# Side-chain replacements in a nanobody directed at a ThiamineS protein

The site on the ThiamineS protein of Dethiobacter alkaliphilus posed a mixed chemical problem. Nonpolar helix and strand surfaces lay alongside charged side chains and polar loops, so a binder had to cover hydrocarbon without leaving nearby polar groups unpaired. All structures and outcomes below were computed, and none was confirmed by experiment.

Target: MSEMQAVEIRCFGKLRRVHDERQWPVPYYYTIKKECSAAELVQMLNLSEEEVEAVFINGNVTALEKGRIKPGDRVGIIPFGTPGAVRLLLGIKQPQKE

Starting nanobody: EVQLVESGGGLVRAGGSLRLSCAASLRTSSRYILAMGWFRQDPGKEREFVAAITWEGGSTSYPDSVKGRFTISKDNARNAVYLQMNNLKPEDTAVYYCAVLIDDEDAGDIKVYWGQGTQVTVSS

The two are predicted to dock like this:
Amino acid sequence: MSEMQAVEIRCFGKLRRVHDERQWPVPYYYTIKKECSAAELVQMLNLSEEEVEAVFINGNVTALEKGRIKPGDRVGIIPFGTPGAVRLLLGIKQPQKE
Amino acid sequence: EVQLVESGGGLVRAGGSLRLSCAASLRTSSRYILAMGWFRQDPGKEREFVAAITWEGGSTSYPDSVKGRFTISKDNARNAVYLQMNNLKPEDTAVYYCAVLIDDEDAGDIKVYWGQGTQVTVSS
Repeated sequence: MSEMQAVEIRCFGKLRRVHDERQWPVPYYYTIKKECSAAELVQMLNLSEEEVEAVFINGNVTALEKGRIKPGDRVGIIPFGTPGAVRLLLGIKQPQKE
Repeated sequence: EVQLVESGGGLVRAGGSLRLSCAASLRTSSRYILAMGWFRQDPGKEREFVAAITWEGGSTSYPDSVKGRFTISKDNARNAVYLQMNNLKPEDTAVYYCAVLIDDEDAGDIKVYWGQGTQVTVSS
């Protein structure tokens, strides 16, 4: 039986303000009972999907609509408006094709 | 303060190989590496993306111009990233810059730090 485990939450960049405003530690441990989508997690955390470009799940970047989050996962929440070099380093913006 | 130490550049004939190294030095536990990578720059041009690797997941990305010839790898314990460059061509001649992407907890921002650059020259 899967134990209830905390998801480790880090809001990146400008979204780090959420940790300060809500008095969340970094990382913030949020308990979920079962697997959910990244979009569901963002909503459960009372964050706007319009502010979140992608999530970092256990070190891998994925889009909100594709990400699956399980109890015990490490999740980074990545805002829109990040610089081009940042996006390339994270793999969000694909390298230019031929 | 974040410091990057690059090494491994030099002069090599076309078809040859070089291995670049870069180690990041972090001063405080409030900073986390999210990714590391390499960019390169010809004089008078903008920096060109070369390779990246995410720090925890190890996912890599490359532009088509180097795919299959260049391989990025990491050593998390040393905060180091490496670029293996095979089958080098004269058009690969550039200053290669190491980059580290840091989530600076105290600044509340994600920031890229750049190395001083290392020259790679590929002669025919």

Numbering runs sequentially along each chain and follows no antibody scheme. Every replacement was made in the nanobody, and each variant was compared with the parent sequence, meaning the best design up to that point.

## Variant 1: I110→L

I110 in CDR3 rested against the target's F12. Replacing it with leucine was predicted to be neutral. L110 kept that contact and also reached target F56, but the two isomers apparently served about equally well. The parent sequence was retained.

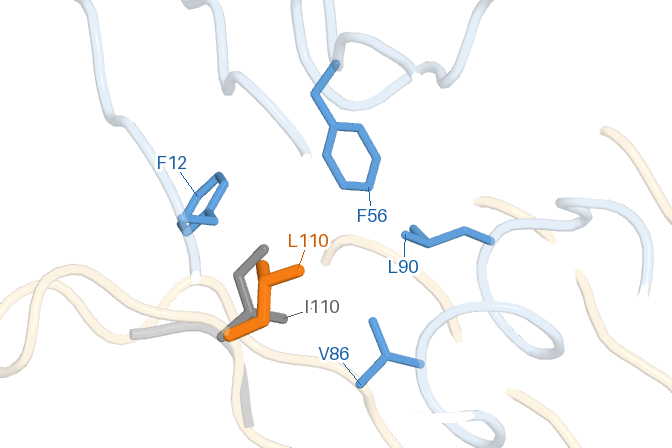
I110→L near target F12, F56, V86 and L90, with the old binder laid onto the new pose, the old side chain gray, the new one orange and target residues blue. Dashes in these pictures mark polar contacts in a single prediction; the discussion ignores those that don't recur across predictions.

## Variant 2: S59→G

The binder's S59, in CDR2, only grazed target N60. With glycine there, the design ranked about the same and was not adopted. The position lost any persistent target contact, suggesting that the serine side chain had contributed little.

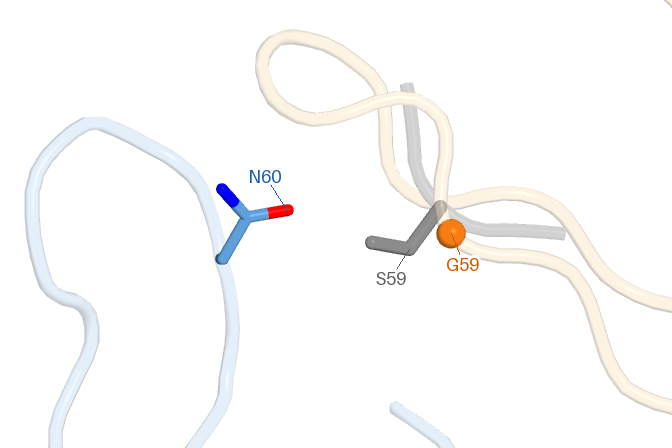
S59→G beside target N60.

## Variant 3: G108→Q

G108 in CDR3 made marginal contact with the target's R16. Glutamine left predicted binding essentially unchanged, and the parent sequence stood. Q108 lay against R16 and hydrogen-bonded to target D20, gains perhaps offset by the cost of ordering a flexible side chain.

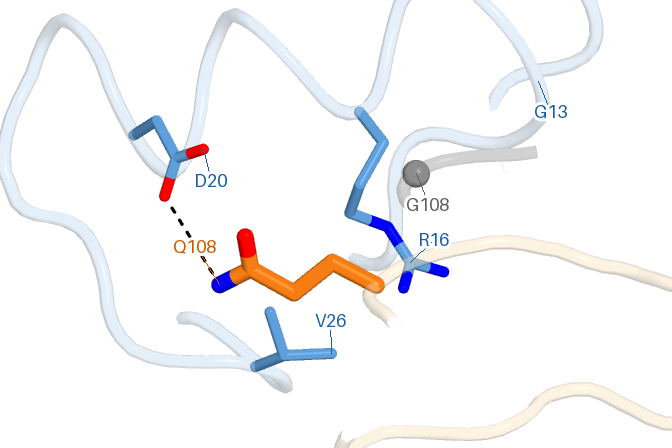
G108→Q near target G13, R16, D20 and V26.

## Variant 4: Y32→I and G108→S

Y32 in CDR1 brushed target R10, much as G108 brushed target R16. The pair of replacements was predicted to be neutral and was set aside. I32 still only skimmed R10, and S108 lightly touched target G13 and K14, so neither appeared to gain a useful hold.

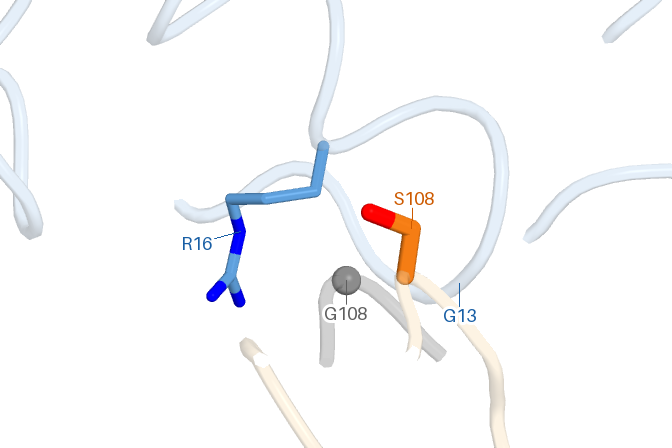
G108→S near target G13 and R16.

## Variant 5: D109→N and V112→K

Within CDR3, D109 had no lasting target contact, whereas V112 lay against target V86 and L89. This variant was predicted to bind far worse and was discarded. No reliable complex was obtained. Placing a charged lysine against a nonpolar helix face was the likelier cause, although the replacements were not tested separately.

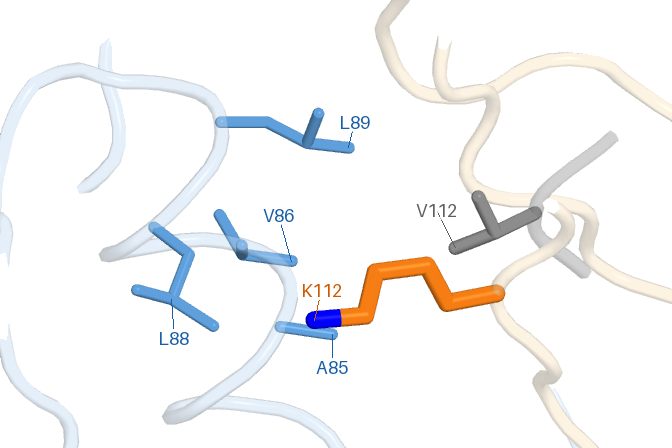
V112→K near target A85, V86, L88 and L89.

## Variant 6: G108→E

Glutamate was introduced at G108, which scarcely met target R16. The predicted effect was negligible, leaving the parent sequence in place. E108 formed a main-chain hydrogen bond with target K14 but brought its negative charge close to target D20, and the two effects may have cancelled.

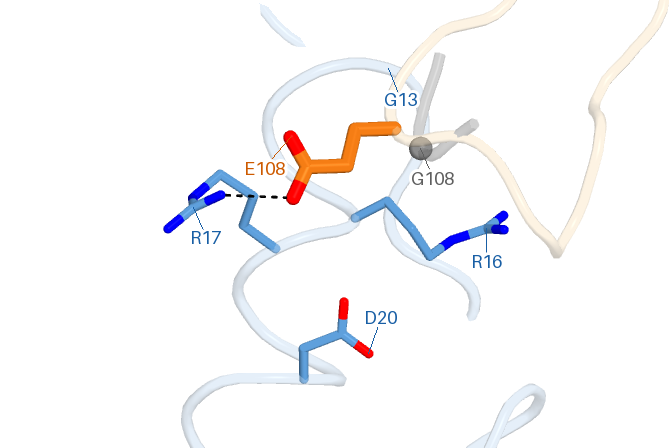
G108→E near target G13, R16, R17 and D20.

## Variant 7: I110→V

I110, in contact with target F12, was shortened to valine. The design ranked level with the parent sequence and was not kept. V110 still reached F12, suggesting that this position tolerated aliphatic side chains of somewhat different sizes.

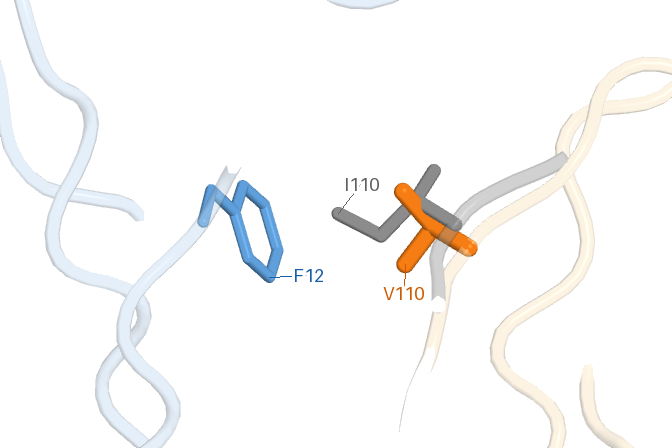
I110→V beside target F12, with the old binder laid onto the new pose.

## Variant 8: G37→P and G108→A

G37 in CDR1 and G108 in CDR3 made only glancing contacts, with target L89 and R16 respectively. Together, the replacements were predicted to weaken binding, and both were dropped.

P37 pressed against L89 and A108 made a main-chain hydrogen bond with target K14, but the binder shifted. Despite new contacts with target G13, G59 and T82, its F39, F49 and A99 lost their respective contacts with target A85, L88 and L89. The rigid proline may have disturbed the fit against this helix, though its effect was not isolated.

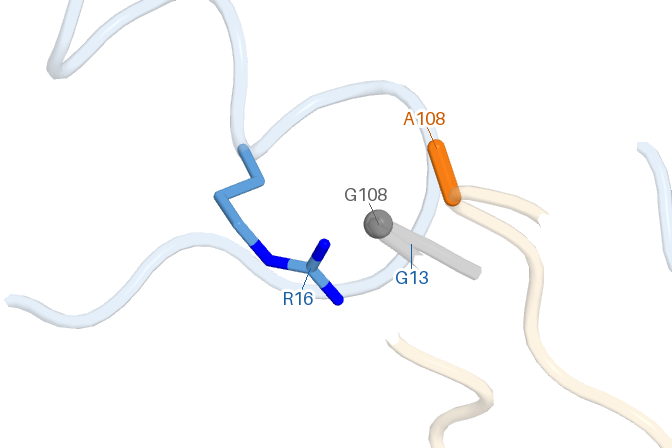
G108→A near target G13 and R16.

## Variant 9: G108→Y and I110→L

Before these CDR3 replacements, G108 grazed target R16 and I110 rested on target F12. The combination gave a predicted gain and became the parent sequence.

Y108 lay across target R16, R17 and D20, hydrogen-bonded to D20 and made a main-chain bond with target K14. L110 touched target F12 and P79, while the binder's D103 gained a hydrogen bond to the backbone of target G13. A tyrosine ring can lie along arginine side chains while its hydroxyl pairs with a carboxylate. Since I110→L alone had been neutral, tyrosine probably supplied the gain, although cooperation between the two remained possible.

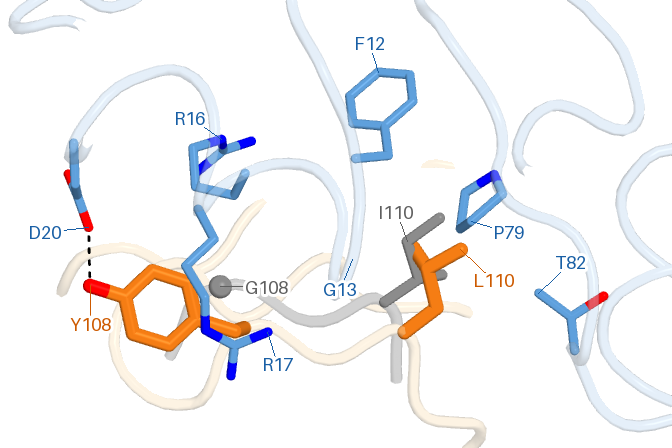
G108→Y and I110→L among target F12, G13, R16, R17, D20, P79 and T82.

## Variant 10: A35→V

A35 in CDR1 sat against target L89. Valine was predicted to strengthen binding and was carried forward with Y108 and L110 as the new parent sequence. V35 retained the L89 contact and the binder's F49 acquired one, while L101 lost contact with L89 and L110 with target F12. The two extra methyl groups plausibly filled the space around L89 more snugly.

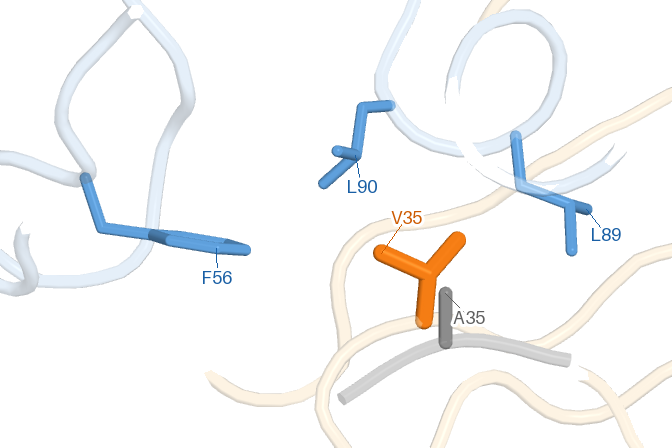
A35→V near target F56, L89 and L90.

## Variant 11: L34→F

In the parent sequence, L34 of CDR1 touched both F12 and F56 of the target. Phenylalanine produced a large predicted loss and was rejected. F34 reached only F12. Although L110 regained contact with F12, the binder's G57, S59 and D103 lost hydrogen bonds to target G59, N60 and G13, respectively. The larger ring probably fitted poorly and displaced the neighboring loops.

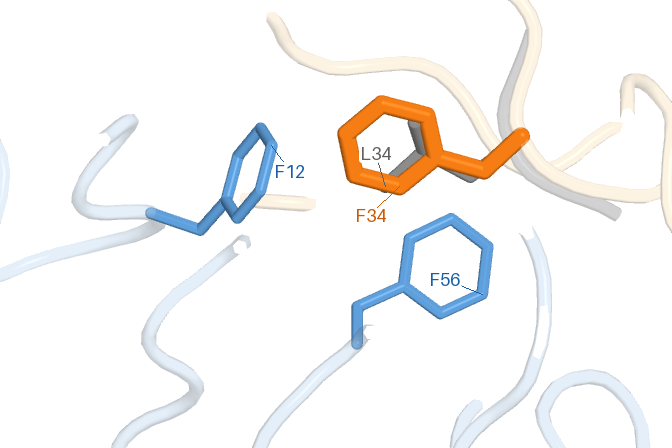
L34→F beside target F12 and F56.

## Variant 12: D103→L

D103 in CDR3 lay against target F12 and hydrogen-bonded to the backbone of target G13. Leucine was predicted to be strongly deleterious, so aspartate stayed. The variant could not be placed on the target with confidence. Leucine might have covered F12, but its side chain cannot accept a hydrogen bond, and that polar anchor may have positioned the loop.

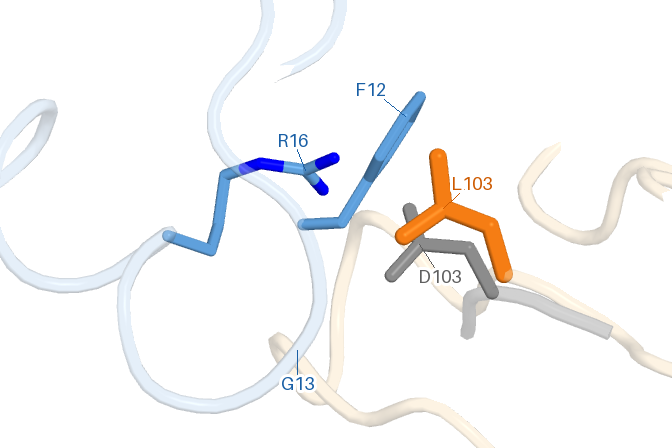
D103→L near target F12, G13 and R16, with the variant laid onto the parent's pose.

## Variant 13: T54→S

T54 in CDR2 hydrogen-bonded to target N60 and to the backbone of target G59. The serine variant ranked worse and was not retained. Despite keeping a hydroxyl, S54 only brushed target F56, G59, N60 and V61. Elsewhere, binder V35 gained contact with F56 and binder G58 bonded to N60, while V112 lost target A85. Threonine's methyl group probably helped to orient its hydroxyl.

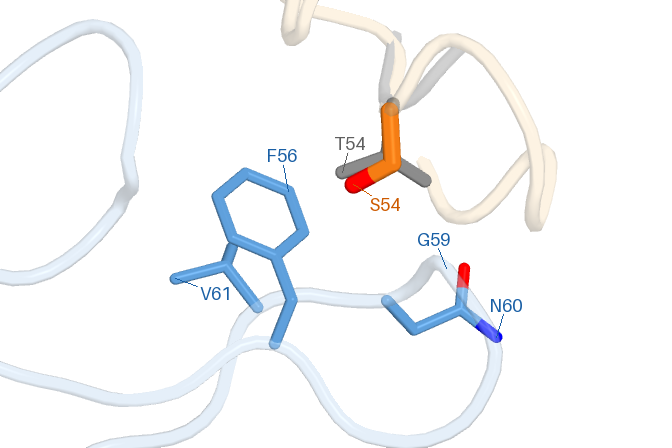
T54→S near target F56, G59, N60 and V61.

## Variant 14: E105→I

E105 in CDR3 formed a salt bridge with target R10. With isoleucine, the design was predicted to bind worse, and the parent sequence was kept. I105 rested on target R16 and bonded to it through its own backbone, which apparently did not make up for the lost charge pair.

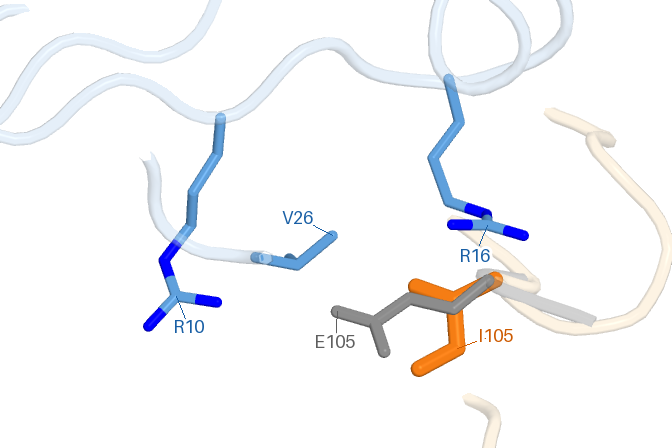
E105→I near target R10, R16 and V26.

## Variant 15: Y108→N

Y108 spanned target R16, R17 and D20, with hydrogen bonds to D20 and the backbone of target K14. Asparagine was predicted to weaken binding greatly and was not adopted. N108 preserved the K14 bond and the R16 contact but reached neither R17 nor D20. Given that glutamine had earlier bonded to D20 without benefit, tyrosine's advantage probably lay in combining that bond with a broad ring surface.

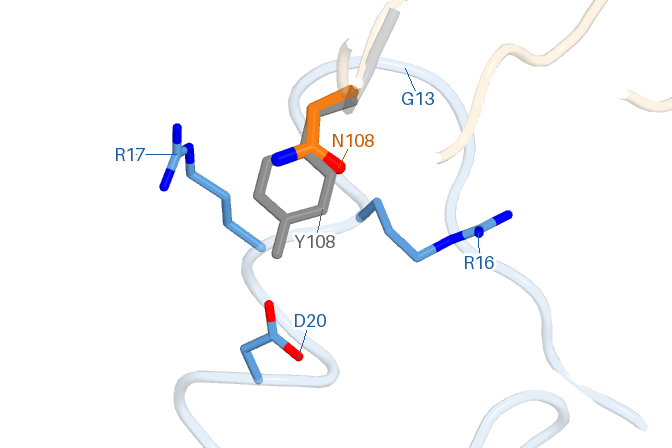
Y108→N near target G13, R16, R17 and D20.

## Variant 16: G57→L

The binder's G57, in CDR2, shared a main-chain hydrogen bond with target G59. The leucine variant ranked far worse, so glycine remained. L57 merely leaned on G59, and the hydrogen bonds from binder T54 and S59 to this target segment also disappeared. Glycine likely allowed a close approach or a backbone conformation that leucine could not match.

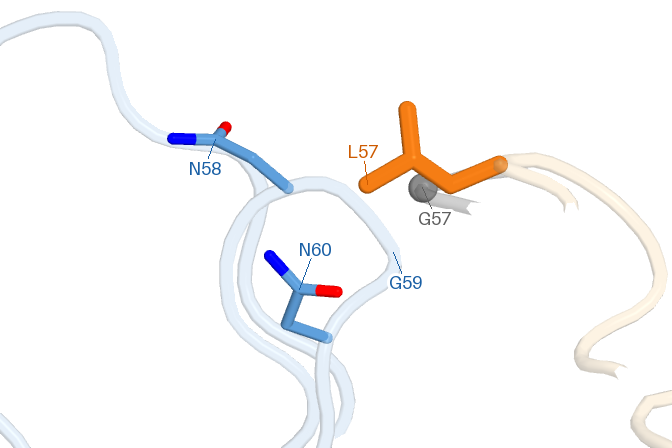
G57→L beside target N58, G59 and N60.

## Variant 17: Y108→G and L110→R

Y108 covered target R16, R17 and D20, while L110 lightly touched target F12, G13, I78, P79, T82 and V86. A large predicted loss followed the double replacement, and the parent sequence was retained. No dependable binding geometry emerged. The variant both removed the ring and put a charge in largely nonpolar surroundings, and either or both could have been responsible.

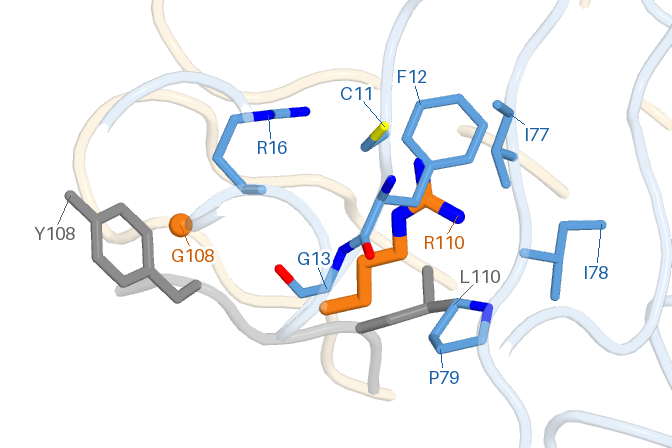
Y108→G and L110→R near target C11, F12, G13, R16, I77, I78 and P79, with the variant laid onto the parent's pose.

## The resulting design

The best design overall was variant 10, carrying A35→V, G108→Y and I110→L. It was predicted to bind far better than the starting nanobody, and its interface was modelled with confidence.

Final nanobody: EVQLVESGGGLVRAGGSLRLSCAASLRTSSRYILVMGWFRQDPGKEREFVAAITWEGGSTSYPDSVKGRFTISKDNARNAVYLQMNNLKPEDTAVYYCAVLIDDEDAYDLKVYWGQGTQVTVSS

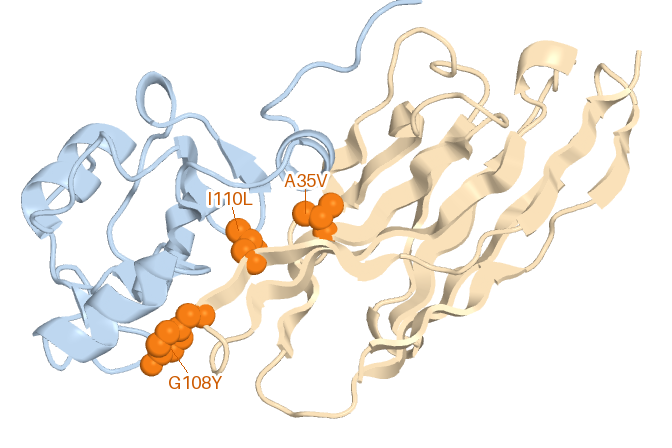
The final complex, with the target pale blue, the binder pale orange and side chains that differ from the start shown as orange spheres.

## What the predictions favor at this site

The predictions favored nonpolar cover for the target's A85, V86, L88, L89 and L90, supplied by binder V35, F39, F49, A52, A99, L101, V112 and W114. Fit mattered as well as hydrophobicity: valine was preferred to alanine at binder position 35, but leucine to phenylalanine at 34, against target F12 and F56. Position 110 tolerated isoleucine, leucine or valine.

Around this core, the models favored tyrosine at binder position 108 for target R16, R17 and D20, and aspartate at 103 for the backbone of target G13. Threonine at 54 and glycine at 57 suited the target's G59–N60 segment. Glutamate at 105 paired with target R10, and the untested binder E56 with target R74.

The predictions argued against extra bulk at binder positions 34 and 57, against shrinking T54 or Y108, and against exchanging D103 or E105 for hydrocarbon. Proline at 37 and positive charges at 110 or 112 also appeared best avoided, although each was examined only alongside another replacement.